Q: A proline sits in a loop at a tyrosine-rich site on Rpo5, a subunit of archaeal DNA-directed RNA polymerase. The target sequence is: MAAKKEFDIFTHELVPEHRILSEEEKEELLRKYRIKISQLPQIKASDPAVVALGAKPGDVLEIKRKSPTAGYYYYYRLVVED

The starting antibody Fv is: VH: QVQLQESGPGLVKPSETLSLTCTVSGFPVNGLFYHWVRQAPGKGLEWLGVIFPNGGATYNTPFTSRLTISVDTSKNQFSLKLSSVTAADTAVYYCARSDMFEFDHWGQGTLVTVSS VL: EIVLTQSPDFQSVTPKEKVTITCRASQSISDYLHWYQQKPDQSPKLLIKHASELDSGIPSRFSGSGSGTDFTLTINSLEAEDAATYYCQQDYELEFTFGQGTKLEIK

The predicted pose of the binder on its target:
């Protein structure tokens, strides 16, 4: 069976861009908001976007959503086990 | 379709504990950030604190010794307890939700009067 | 603590006019600034997030601009139902703070 083209989900204009934060970016986010990583909103490891990125529990995803008026805004999710 | 509803006594005596509950429907109470905000009569909005998906809370500095925010995921509720109240704690109390920290859903608010 | 100072405190306005409300932060907060509308005896309602993005369902007569320390909310053709108090709020850092509010009343 040919490898599934998981990148196709991220090229659809209704699907927001997802990426895995580096350790430095993760630390900066947590410092800025003065929170622990465990306080972030969560996304399950089984989520199709998580699987498509190859993200693992402990990773933090940045979700870039296009705004009709403001360019982009960003959301953050901690990947957790199911 | 997300709805937040505050409940609790409208009258509290000085030195006692103000206790409120916010019932969340249409979304998990441990899925995003939930807040208490209050507004004294004729005054502006004051952020009191936030409870995070993991059950931990952070409070506005003036309230750290008196305020507890907690969650009951089985009832999809979160609550506020403010101890040792005075007349200065008379306000409309709102619960609110945020993804990161813009407050996108608010309860209708409940007036709590602190009076002897 | 980041202090948000709004201007004016109060404005008496006529329908169809353009209305401008400002919010000035005591330090740079990038675009981590949100605007809320509160009608009498109602809870606040999110209008604009991240300085300039209209929340879902908000009429296009509302717009926001600014970055850093100076932010503006504009109502481009005021309607009677826009009579309310408007608040800015920052989420650049804890502890989150609101401006003192700007009340708009219809003449």

How does it meet that site?

A: Heavy-chain residues cover the proline, P41, and reach Y33, Y75 and Y76, while the light chain meets K32 and Y73. Antibody residues carry H: or L: for heavy or light, target residues have no prefix, and numbering is sequential along each chain. All structures and binding effects here are computed, not measured, and may be mistaken.

Q: If H:L32Q goes into the binder, is the complex more or less stable?

A: Less stable, by prediction. In CDR-H1, H:L32 rests against P41, and polar glutamine probably suits that nonpolar ring less well, though the variant cannot be placed reliably. The start remains the running best.

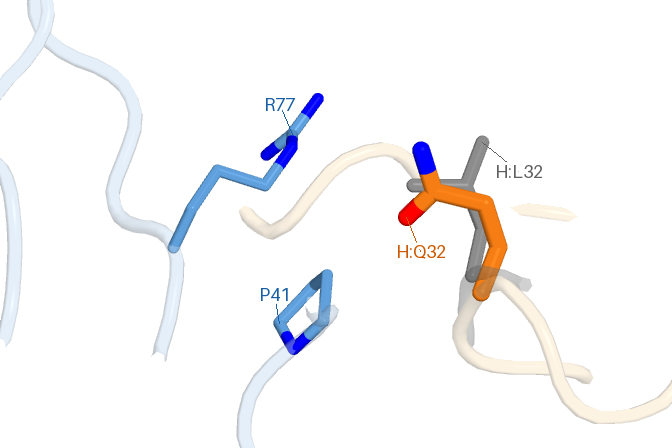
H:L32Q overlaid on the earlier pose near P41 and R77, with the old side chain gray, the new one orange and target residues blue. Throughout, dashed lines are the polar contacts of just the one model drawn; the text follows the consensus of the predictions, so the two can differ.

Q: True or false: the H:N54D variant binds less tightly than the running best.

A: True, it is predicted to bind less tightly. H:N54, in CDR-H2, hydrogen-bonds to S38 and lies against it and Q39. The new pose is uncertain, but aspartate adds a charge and removes a hydrogen-bond donor, and either could hurt.

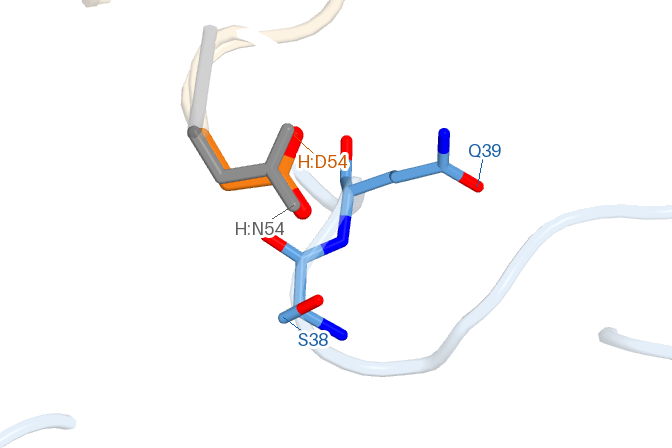
H:N54D overlaid on the earlier pose, beside the target's S38 and Q39.

Q: Which better describes H:L32Q/H:F33L: a stronger binder than the running best, or a weaker one?

A: A weaker one, as modelled. Both original residues touch P41, and H:F33 also covers L40. No dependable pose emerges, and since H:L32Q is unfavorable alone, the effect of shrinking H:F33 is unclear.

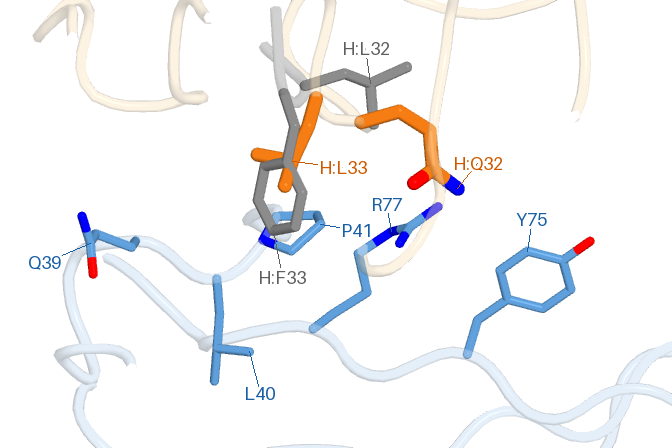
H:L32Q/H:F33L with the target's Q39, L40, P41, Y75 and R77.

Q: Characterise the binding outcome of H:P53L/L:E53A.

A: Impaired binding is predicted. H:P53 contacts L40, while L:E53, in CDR-L2, touches S67 and hydrogen-bonds to Y73. Losing proline's rigidity or glutamate's reach could matter, but the new geometry is unresolved and neither edit is isolated.

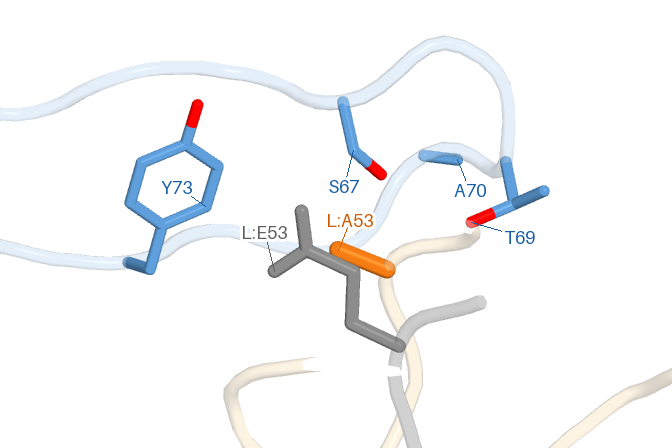
L:E53A with the target's S67, T69, A70 and Y73.

Q: With H:G31E/H:F33W in the binder, is the complex more or less stable?

A: Far more stable, by prediction, and this becomes the running best. H:G31 only grazes P41, whereas H:E31 forms a salt bridge with K44 and a backbone-to-backbone hydrogen bond with Q42. H:W33 keeps P41, trades L40 for I35 and hydrogen-bonds to the Q39 backbone, which phenylalanine's ring cannot do.

The pose shifts too: H:P53 gains Q39 and Q42, H:N54 gains a backbone hydrogen bond with S38, and L:Y32 loses its bond to K32. Both edits plausibly help, but their shares are unknown.

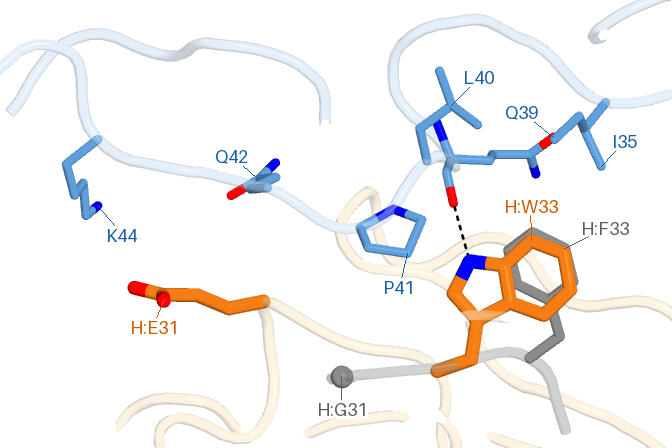
H:G31E/H:F33W with the target's I35, Q39, P41, Q42 and K44.

Q: True or false: H:D99W/H:M100W binds less tightly than the running best.

A: True, far less tightly in the prediction. In CDR-H3, H:D99 touches Y75 and forms a salt bridge with R77, while H:M100 nestles among Y33, L40, P41 and Y76. The tryptophans have no trustworthy placement; they remove the charge and may be too bulky.

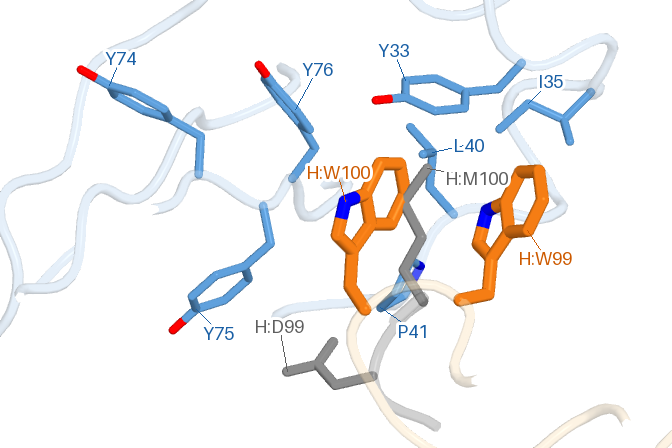
H:D99W/H:M100W with the target's Y33, L40, P41, Y75 and Y76.

Q: Is H:F101Y/L:Y92L a stronger binder than the running best, or a weaker one?

A: A weaker one, as computed. H:F101 contacts Y33, Y75 and Y76, and tyrosine there loses Y76. L:Y92, in CDR-L3, lies against K32 and makes backbone hydrogen bonds to K32 and Y33, whereas leucine only brushes Y33. H:E102 also lets go of Y75, and H:N54 loses its backbone bond with S38. Either edit could be responsible.

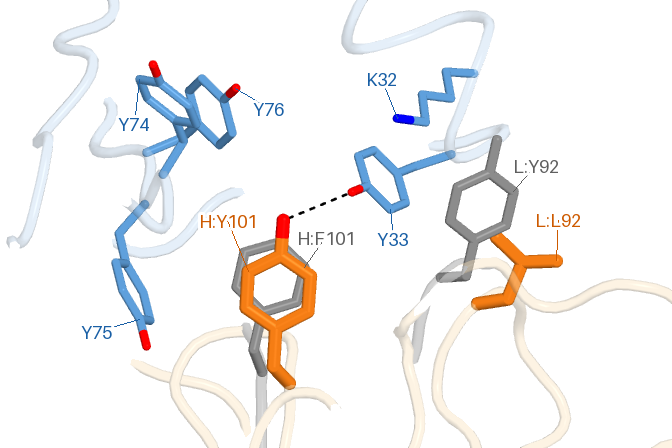
H:F101Y/L:Y92L with the target's K32, Y33, Y75 and Y76.

Q: Characterise the binding outcome of H:P53Y/H:N54L.

A: Predicted binding is severely impaired. H:P53 fits against Q39, L40 and Q42, and H:N54 holds S38 through both backbone and side chain. Tyrosine may crowd this turn, and leucine's side chain cannot hydrogen-bond, though there is no reliable pose to check this against.

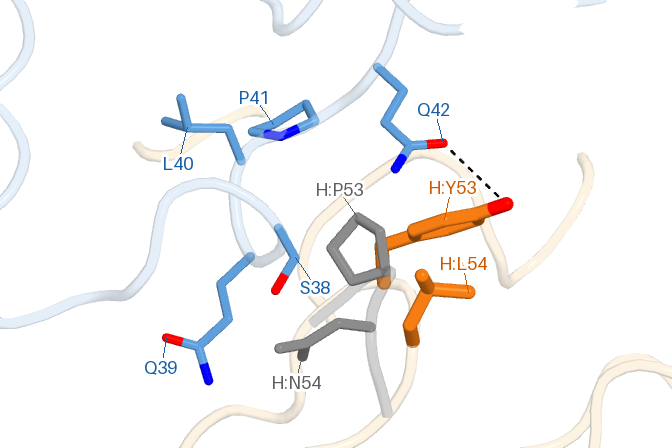
H:P53Y/H:N54L with the target stretch from S38 to Q42.

Q: If L:D31T goes in, is the complex more or less stable?

A: More stable, as modelled, so the edit joins the running best. L:D31, in CDR-L1, scarcely reaches Y73, and threonine makes no lasting target contact. Elsewhere, H:N54 gains a hydrogen bond to Q39. Shedding a charge at the rim may help, but the local contacts do not explain the gain.

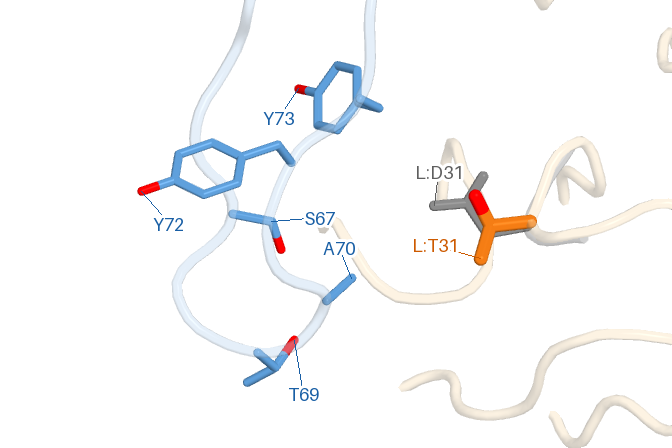
L:D31T with the target's S67, T69, Y72 and Y73.

Q: True or false: H:W33L/H:F101M binds less tightly than the running best.

A: True, its predicted binding is far weaker. H:W33 spans I35 and P41 and bonds to the Q39 backbone, while H:F101 sits among Y33, Y75 and Y76. The replacements cannot be positioned with confidence, but giving up both aromatic side chains probably sacrifices broad packing.

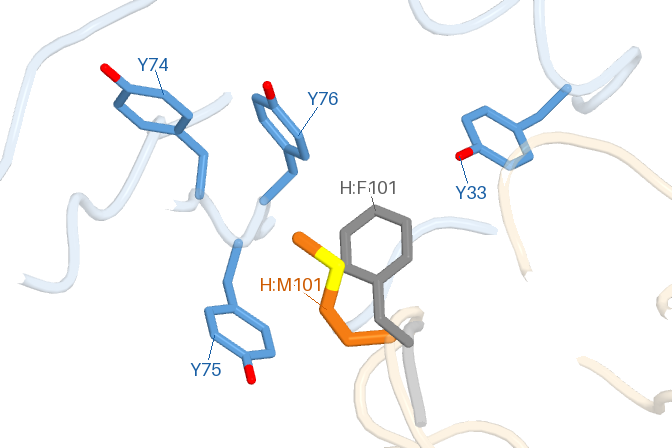
H:F101M overlaid on the earlier pose, with the target's Y33, Y74, Y75 and Y76.

Q: Which describes H:E31L/L:Y92Q: stronger than the running best, or weaker?

A: Weaker, by prediction. H:L31 keeps the backbone bond with Q42 but loses the K44 salt bridge. L:Q92 only skims K32 and Y33, without the earlier backbone bonds, and H:N54 parts from Q39. Losses on either chain could account for the result.

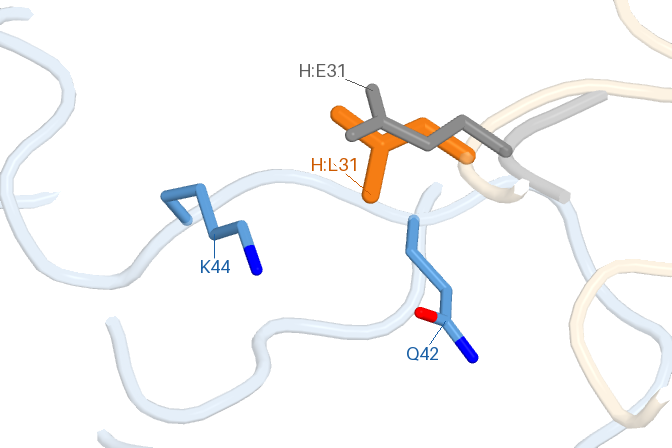
H:E31L with the target's Q42 and K44.

Q: Characterise the binding outcome of L:T31I/L:E53V.

A: Improved binding is predicted, and both edits enter the running best. L:I31 lightly touches Y72 and Y73, where threonine has no steady contact. L:E53 by now rests only on Y73; valine meets both S67 and Y73, although L:S52 loses a hydrogen bond to T69. Nonpolar side chains may suit this aromatic edge, but neither edit can be credited alone.

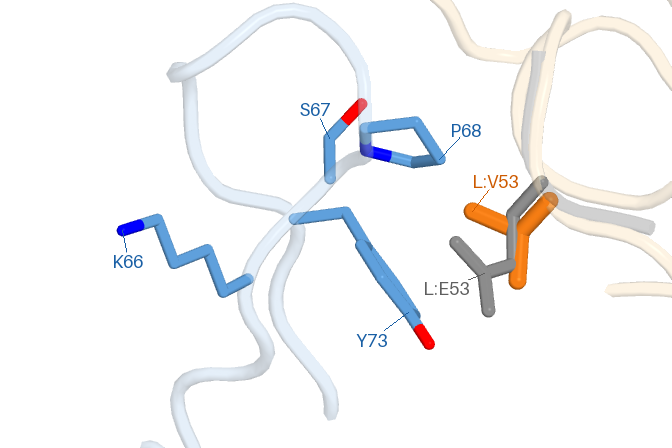
L:E53V with the target's K66, S67, P68 and Y73.

Q: If H:M100I goes into the binder, is the complex more or less stable?

A: Less stable, as computed. Isoleucine keeps Y33, P41 and Y76 but misses L40, suggesting that methionine's longer, unbranched chain fits better. Hydrogen bonds from H:N54 to Q39, L:H50 to Y75 and L:Y92 to Y33 also disappear, while L:K49 gains one to Y73.

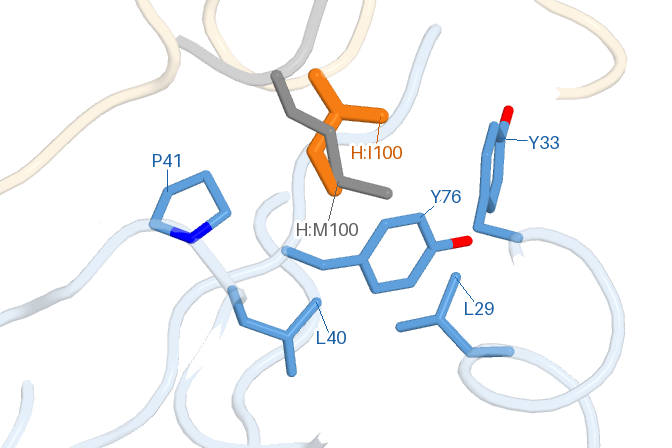
H:M100I with the target's L29, Y33, L40, P41 and Y76.

Q: True or false: H:F52L/L:H50L binds less tightly than the running best.

A: True, it is expected to bind far less tightly. H:F52 lies over I35 and Q39, and L:H50 touches Y73 while hydrogen-bonding to Y75. Leucine offers neither a flat ring nor a polar group, which may explain the drop, though the new arrangement is uncertain.

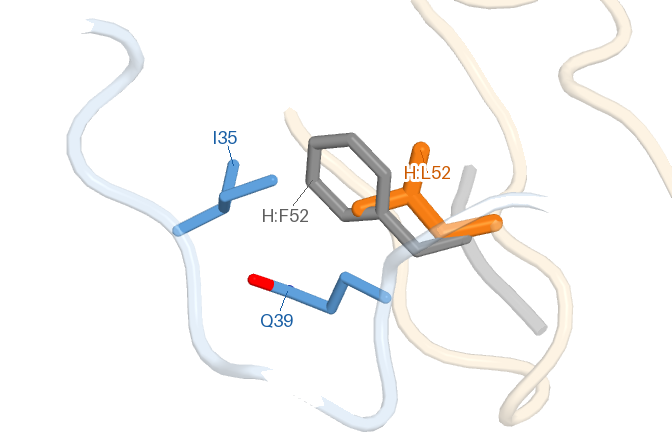
H:F52L with the target's I35 and Q39.

Q: Is H:N30Q a stronger binder than the running best, or a weaker one?

A: Neither; predicted binding is about equal, and the edit is not kept. Both amides only graze Q42, so the extra length appears to matter little.

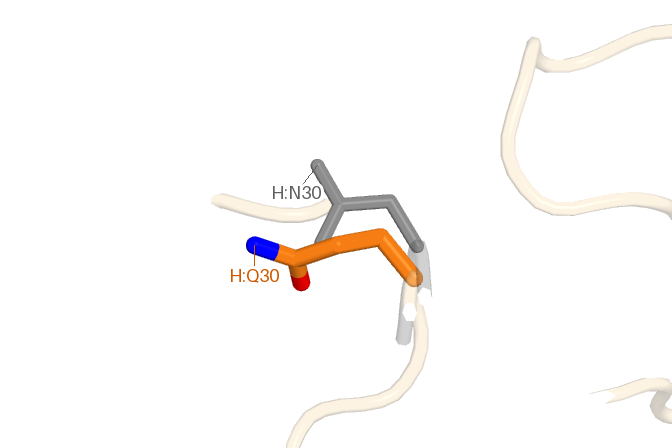
H:N30Q, with no target residue near enough to draw.

Q: Characterise the binding outcome of H:E102M.

A: Impaired binding, as modelled. H:E102 leans on Y75 and hydrogen-bonds to it, whereas methionine finds no steady partner. H:F101 loses its packing on Y75 and L:H50 its bond to that residue, so the glutamate may help organise the contacts around this tyrosine.

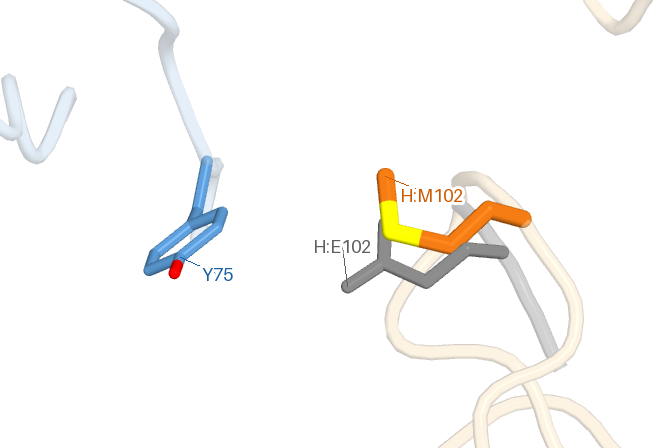
H:E102M with the target's Y75.

Q: With H:F101I/L:L94A in the binder, is the complex more or less stable?

A: Far less stable, by prediction. H:I101 keeps Y75 but loses Y33 and Y76. L:L94 only brushes Y33, R34 and I35, and alanine drops R34. New links from L:K49 to Y73 and L:E93 to R34 come with losses between H:N54 and Q39 and around Y75. The missing ring is a plausible cause, though it is not isolated.

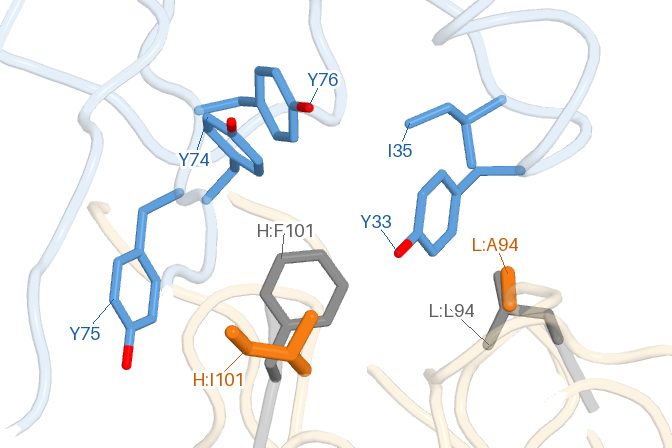
H:F101I/L:L94A with the target's Y33, I35, Y75 and Y76.

Q: True or false: H:D99Y/L:K49F binds less tightly than the running best.

A: True, computed binding is weaker. H:Y99 touches Y75 and R77 but cannot form aspartate's salt bridge. In the framework, L:F49 settles against Y73, where lysine only skims Y73 and Y75. The added packing may not repay the lost charge pair.

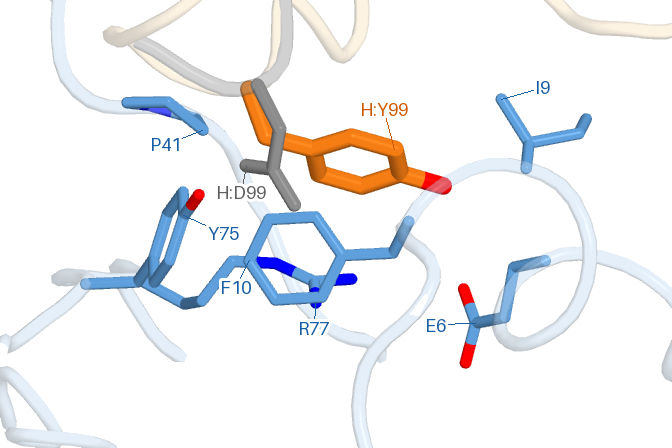
H:D99Y, with the old binder overlaid on the new pose, near the target's P41, Y75 and R77.

Q: Which design comes out best overall?

A: The one carrying H:G31E/H:F33W/L:D31I/L:E53V relative to the start. It is predicted to bind far better than the start, and its interface is modelled with confidence. Its sequence is: VH: QVQLQESGPGLVKPSETLSLTCTVSGFPVNELWYHWVRQAPGKGLEWLGVIFPNGGATYNTPFTSRLTISVDTSKNQFSLKLSSVTAADTAVYYCARSDMFEFDHWGQGTLVTVSS VL: EIVLTQSPDFQSVTPKEKVTITCRASQSISIYLHWYQQKPDQSPKLLIKHASVLDSGIPSRFSGSGSGTDFTLTINSLEAEDAATYYCQQDYELEFTFGQGTKLEIK

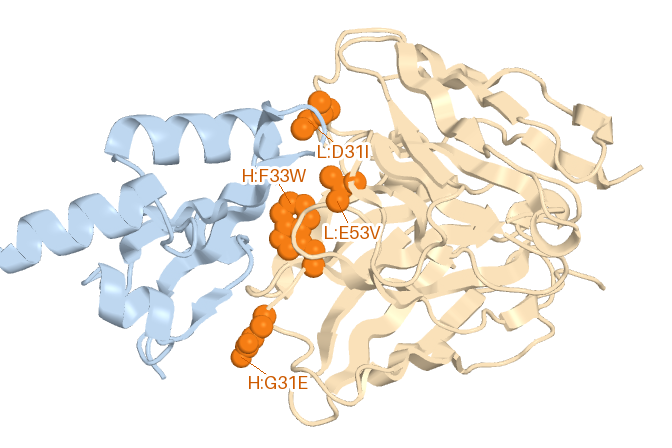
The whole final complex, with the target pale blue, the binder pale orange and side chains that differ from the start as orange spheres.

Q: What does this target want from a binder?

A: The predictions favor a nonpolar core over Y33, I35, L40, P41 and Y76. That means leucine at H:32, tryptophan at H:33, phenylalanine at H:52 and H:101, and flexible methionine at H:100.

Around it, they favor matched polar partners: H:E31 for K44, H:D99 for R77, H:E102 and L:H50 for Y75, and neutral H:N54, beside compact H:P53, for S38 and Q39. L:Y92 holds the K32 edge, while L:I31 and L:V53 together suit the rim near Y73.

They disfavor removing the acids that have partners, swapping interface rings for aliphatic chains, and forcing bulky residues into CDR-H2 or CDR-H3. Single edits support the choices at H:32, H:54, H:100 and H:102, and the move away from aspartate at L:31; the rest is inferred from paired edits and modelled contacts.